A binder for this glyoxalase/fosfomycin resistance/dioxygenase domain-containing protein from Actinomycetota faced a mixed surface. Oily side chains, which favor burial, lay among charged ones, which give up water reluctantly unless offered a polar partner.

The target sequence was: MNPALPARLPFMTTQAPTLTGISTVAIAVSDQDATKRLFEELGFETRFDGDVDVDFRWIGMAPPGGGTTLSVIATTDALPTGIDTGIRFITPDARAAHARLVDLGLRVGDLLDWPTAPLMFEFWDLDGNTMYVAEAE

The starting nanobody was: QLQLVESGGGLVQAGGSLRLSCTASGSTYAMGWFRQGPGKEREFVAYIILKDGSTYYADSVKGRFTISRDNAKNTLYLQMNSLKSEDTAVYYCAALFPHGFGLKQVWGKGTRVTVSS

Predicted complex (target, then binder):
């Protein structure tokens, strides 16, 4: 009597990546409440806003249904403002986003509008941190 | 500061040819040509991506215009053949260059092309 075992497919061949995502990116600001209000105007929701330690308030914000948060941290000597953060936001409508940021009184760069390239631009937050916006589906 | 120096504009008869040149003072991601005809908005003509040499053309110029680049000279060319009166415009060289974590654009002063009948 030879019971045949069902054939098993071997492992699918790829291992899970060691890092599986970016949970947060941080910016340093001088007025955490003012920056919180700015990003609320841009459609972000607060995911966390609390004191982690004496004199250390942590604000985490993301759009509805978003995964990666923006962490809004008070500036210190080790966490300066006015840097080029490299953070690039996604929008479904770069022209509308550009107009909205101008209407909020921020410094906003020129909209780059070359055919077949994604629309993109840069802007500066309330503390002069440089950030980026690109149009995506 | 990236600067663009243009040349090659002029008066040419319909059906004729003209070659525009644009020299960039530094590294670019992409270079191209835009034009603005009398009473019209500025419109795209052609551009080239430095990294892989990919080219893109407006439908109105495909088959008549050829964009190319001499990497050693940092010079962009626009060969314009079979010119028509509707090609009359100021032609602007433009470039995209890296700035911080994004791209920034710069424009040349423009060179006038007039196509006479």
């Amino acid at each position: 009597m030879n019971p045949a075992l069902p054939a098993r497919l071997p492992f699918m061949t790829t291992q899970a990546p060691t890092l599986t995502g970016i949970s947060t990116v941080a910016i340093a600001v001088s007025d955490q409440d003012a920056t919180k209000r700015l990003f609320e105007e841009l459609g972000f929701e607060t995911r966390f806003d609390g004191d982690v330690d004496v004199d250390f308030r942590w604000i985490g914000m993301a759009p509805p249904g978003g995964g990666t948060t923006l962490s809004v941290i008070a500036t210190t000597d080790a966490l300066p403002t006015g840097i080029d953060t490299g953070i690039r936001f996604i929008t479904p409508d770069a022209r509308a986003a550009h107009a909205r940021l101008v209407d909020l009184g921020l410094r906003v760069g020129d909209l780059l509008d070359w055919p077949t390239a994604p629309l993109m631009f840069e802007f500066w937050d309330l503390d002069g941190n440089t950030m980026y916006v690109a149009e995506a589906e | 500061q990236l600067q663009l120096v243009e040349s090659g504009g002029g008066l040419v008869q319909a059906g004729g040819s003209l070659r525009l040149s644009c020299t960039a003072s530094g590294s670019t991601y992409a270079m191209g040509w835009f034009r603005q005809g009398p009473g019209k908005e500025r419109e795209f003509v052609a551009y080239i991506i430095l990294k892989d040499g990919s080219t893109y053309y407006a439908d109105s110029v495909k088959g008549r215009f050829t964009i190319s680049r001499d990497n050693a000279k940092n010079t962009l060319y626009l060969q314009m053949n079979s010119l028509k009166s509707e090609d009359t415009a100021v032609y602007y060289c433009a470039a995209l260059f890296p700035h911080g974590f994004g791209l920034k654009q710069v424009w040349g002063k423009g060179t006038r092309v007039t196509v006479s009948s």

Every structure and binding effect described here was computed, and none was measured. Residues were numbered sequentially along each chain, without an antibody scheme. Each round altered the template, meaning the best nanobody so far.

Round 1 combined Y47→L and K104→F. Framework residue Y47 had rested against the target's W114 and P115, hydrogen bonding to T116 and the P115 backbone, while K104 had grazed target L112. The variant was far less likely to bind, by the model. No reliable pose emerged, but losing hydrogen bonds without replacement may have contributed.

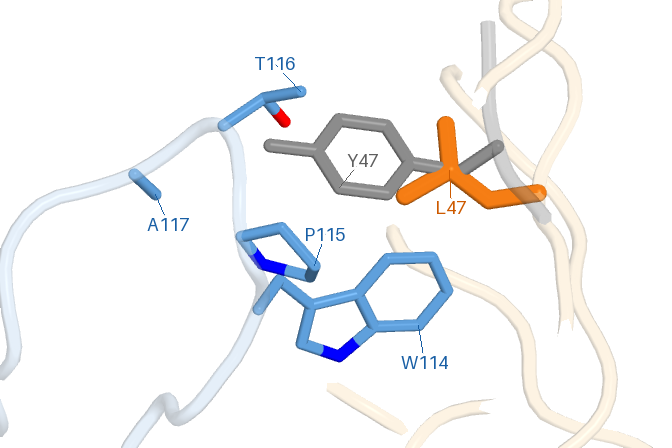
Y47→L is shown beside target W114, P115 and T116, with the old side chain gray, the new orange and the target blue. Each close-up shows one of several predicted models, with close polar atoms joined by dashes; the text counts only contacts that most of the models share.

Round 2 paired Y47→R with G100→R, in the third binding loop (CDR3), where glycine had brushed target D84 and Y132. The score was essentially unchanged, and the template stayed. R47 kept both hydrogen bonds and R100 formed a salt bridge with D84, but losses, including binder F101's backbone bond to Y132, perhaps offset the gains.

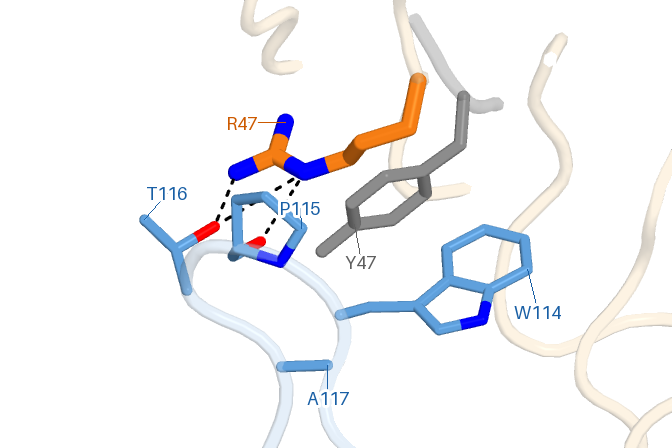
Y47→R is shown with target W114, P115 and T116.

Round 3 introduced M31→D and G102→E. M31 had lightly touched target W114, and G102 target R88 and Y132. By the score, the result was far inferior. It lacked a dependable pose, possibly because the new carboxylates were costly to bury.

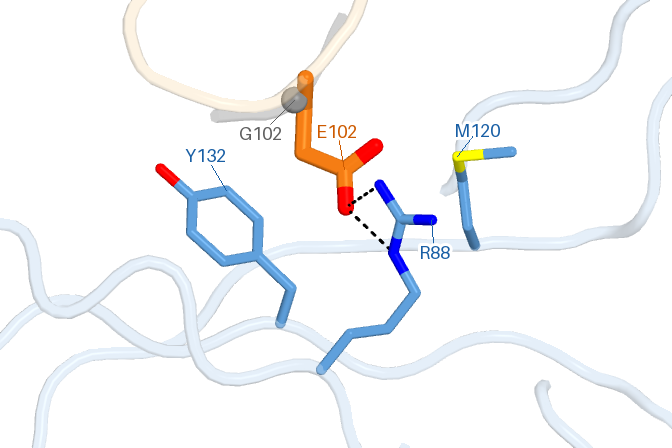
G102→E appears near target R88, M120 and Y132.

Round 4 tried L96→I, where leucine had lain against target L112 and W114, with G100→D, beside target D84. Binding became less likely, by the model, and the pose uncertain. Repulsion between aspartates or isoleucine's different branching could have been responsible.

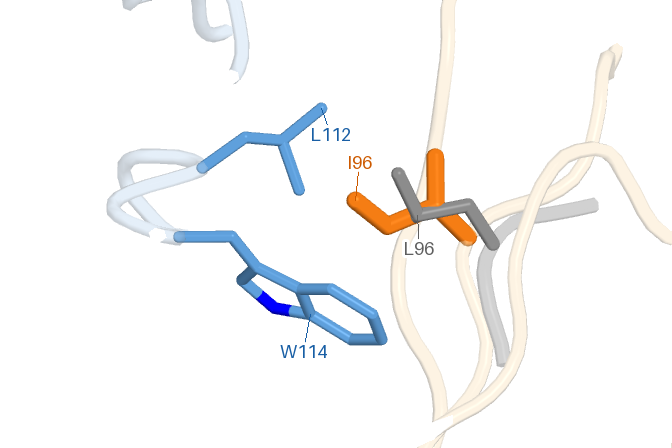
L96→I appears with target L112 and W114.

Round 5 made F101→Y and L103→M. F101 had covered target D84, G86 and Y132, its backbone bonding to R88 and Y132, while L103 had skimmed target L112. The design was superior by the score and became the template. Y101 kept the same contacts, and M103 also grazed target M120, differences too small to explain the gain.

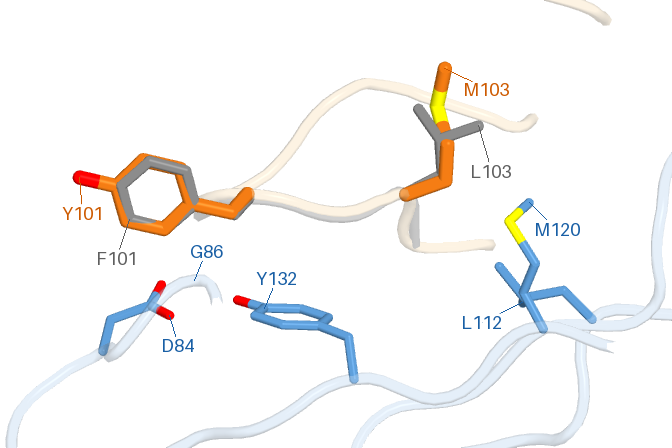
F101→Y and L103→M are drawn with target D84, G86, L112, M120 and Y132.

Round 6 placed G100→V and Y101→W at the positions facing target D84 and Y132. The model judged binding far less likely and gave no trustworthy pose. Two larger neighbors may have crowded the loop.

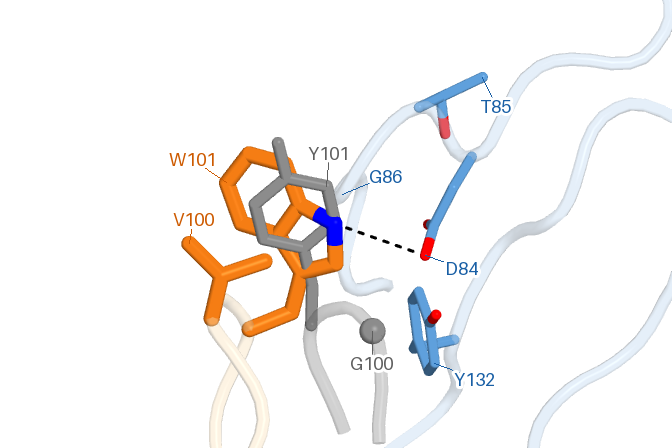
G100→V and Y101→W are drawn with target D84, G86 and Y132.

Round 7 changed the same pair through G100→R and Y101→R. This variant scored as far inferior and could not be placed reliably. Since R100 had been tolerated in round 2, suspicion fell on the loss of the ring at 101.

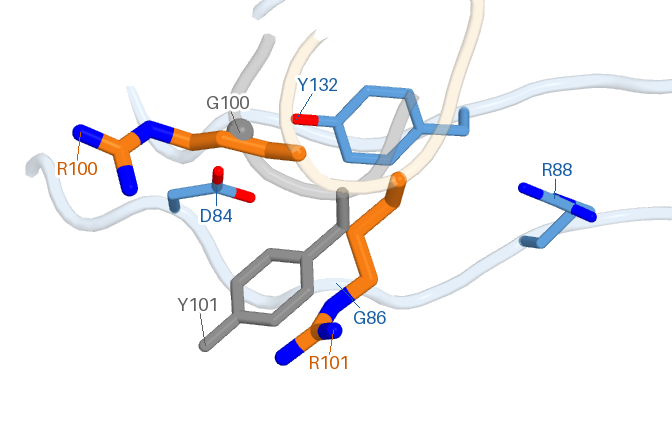
G100→R and Y101→R are shown near target D84, R88 and Y132.

Round 8 joined A30→L to K104→L. In this template, A30 had contacted target W114, and K104 had been modelled in a salt bridge with target E122. Predicted binding was far less likely, with no settled pose. A lost charge pair or an awkward fit of leucine beside W114 could have explained it.

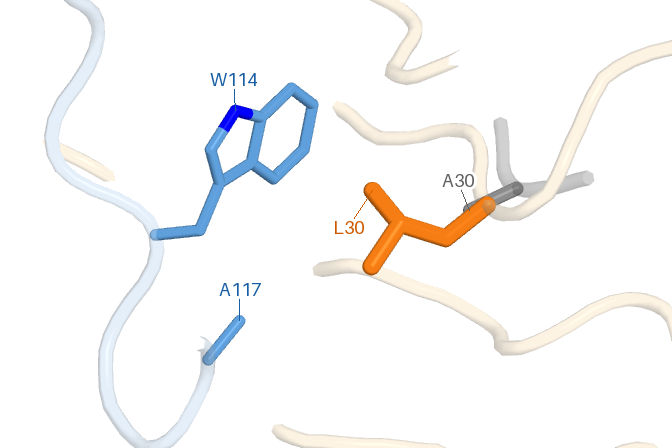
A30→L is shown with target W114 and A117.

Round 9 tested Y56→D and L96→F. Y56 had leaned on target T116, and L96 on target L112 and W114. The pair was inferior by the score. D56 made no lasting contact, F96 traded L112 for target A117, and binder Y47 lost both hydrogen bonds, suggesting a disturbed hold on the target loop.

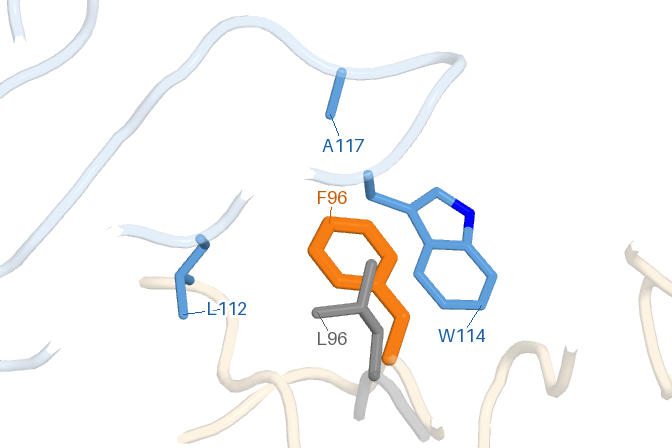
L96→F appears among target L112, W114 and A117.

Round 10 repeated L96→F with Y101→H, replacing the ring that covered target D84, G86 and Y132. By the model, it was less likely to bind. H101 hydrogen bonded to D84 but lost the backbone bond to Y132, and binder A30 parted from target W114. Both F96 designs thus lost an alanine contact with W114, hinting at crowding.

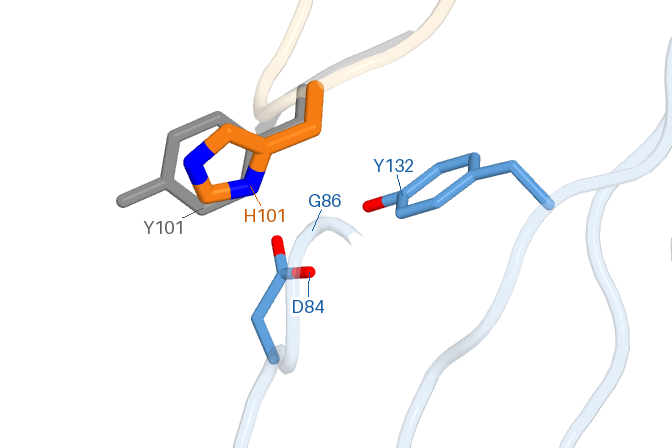
Y101→H appears beside target D84, G86 and Y132.

Round 11 combined F97→Y, at a position without persistent target contact, with Y101→L, facing target D84, G86 and Y132. The outcome was inferior by the score. Y97 remained unengaged, while L101 covered the same patch but lost the backbone bond to target R88. A flat ring perhaps positioned the backbone better.

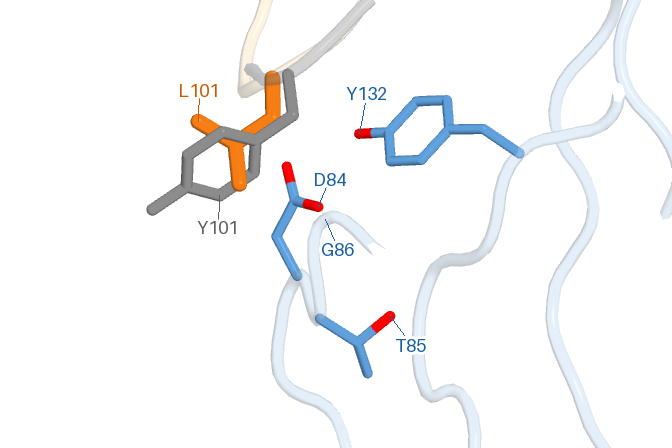
Y101→L is drawn with target D84, G86 and Y132.

Round 12 made A30→Q and A95→I, replacing alanines that had touched target W114, the latter only faintly. The model rated this design far less likely to bind. Without a credible pose, a poor fit of glutamine could not be distinguished from strain at the base of CDR3.

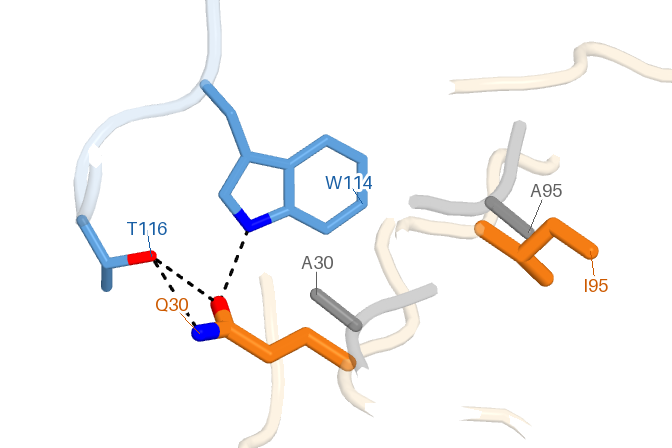
A30→Q and A95→I are drawn with target W114 and T116.

Round 13 introduced Y56→Q and Y101→N, where the rings had lain against target T116 and the D84 patch, respectively. The variant was far inferior by the score, and its pose was unresolved. Small amides probably could not replace the broad aromatic surfaces.

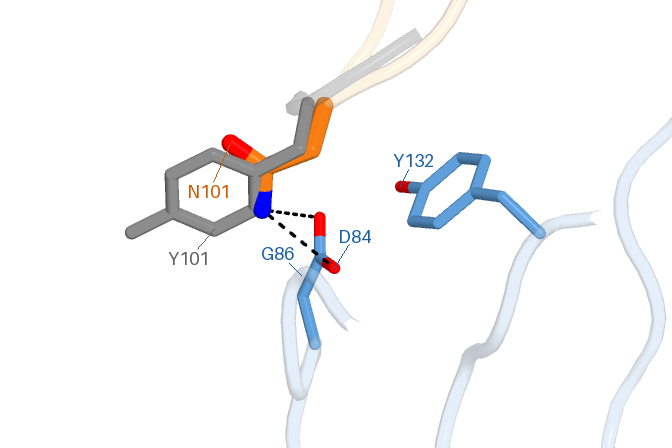
Y101→N is shown near target D84, G86 and Y132.

Round 14 paired A30→Y with Y47→L. Both old residues had contacted target W114, and Y47 had supplied hydrogen bonds to target P115 and T116. The design was more likely to bind, by the model, and became the template. Y30 lay against W114 and hydrogen bonded to T116, while L47 retained contact with P115. The new tyrosine apparently took over part of the old one's job, compensation that round 1 had lacked, although neither substitution was tested alone.

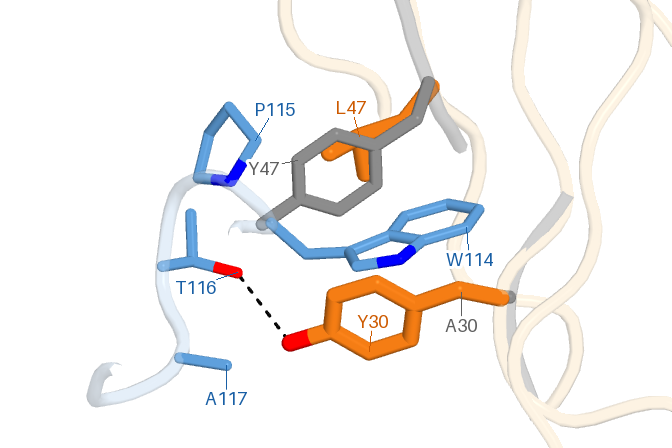
A30→Y and Y47→L are shown with target W114, P115 and T116.

Round 15 made M31→F and K104→R, whose predecessors in this template had only brushed target W114 and L112, respectively. Superior by the score, the pair was carried forward. F31 remained peripheral, binder L96 regained a contact with L112 lost in round 14, and R104 formed a salt bridge with target E122 despite the nearby positive charge of target R107. Arginine's reach may have helped, though a contribution from F31 could not be excluded.

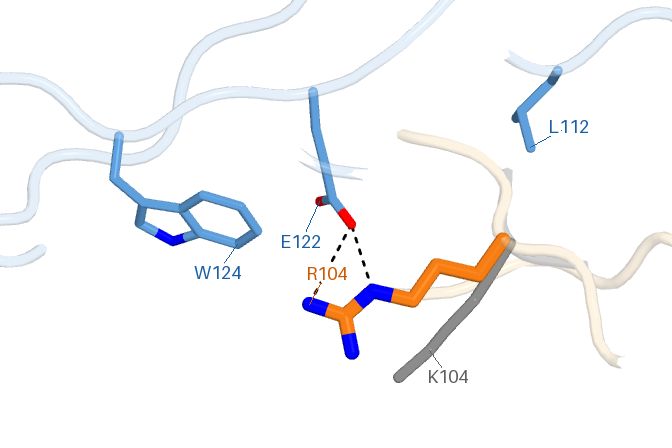
K104→R appears with target L112, E122 and W124.

The best design carried A30→Y, M31→F, Y47→L, F101→Y, L103→M and K104→R. By the model, it had a confident interface and was far more likely to bind than the start.

Its sequence was: QLQLVESGGGLVQAGGSLRLSCTASGSTYYFGWFRQGPGKEREFVALIILKDGSTYYADSVKGRFTISRDNAKNTLYLQMNSLKSEDTAVYYCAALFPHGYGMRQVWGKGTRVTVSS

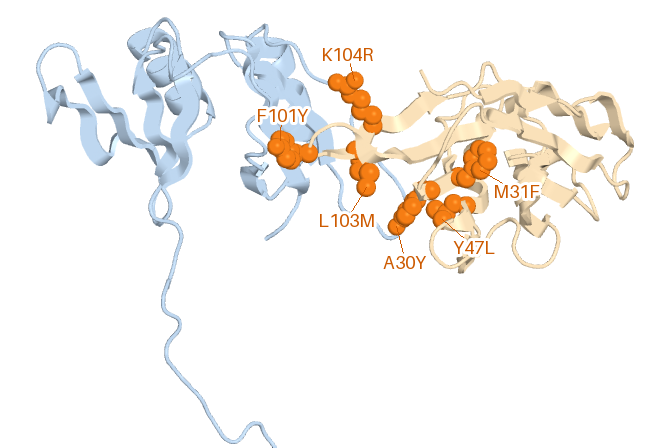
The final complex shows the target in pale blue, the binder in pale orange and the substituted side chains as orange spheres.

The predictions favored a largely hydrophobic cradle for the target's loop from L112 to T116. Binder Y30, F34, A94 and L96 surrounded target W114, binder F44 and L47 met target P115, and binder Y56 met target T116. Hydrogen bonds completed it, from binder Q105 to W114 and from a tyrosine at 30 or 47 to T116. In CDR3, they favored tyrosine at 101, its backbone bonded to target D84, R88 and Y132, along with methionine at 103 against target M120 and arginine at 104 opposite target E122.

Disfavored designs contained acids at binder positions 31, 56, 100 or 102, hydrophobic residues at 104, leucine or glutamine at 30, or replacements for L96 or Y101. Because substitutions always came in pairs, each of these individual preferences remained an inference.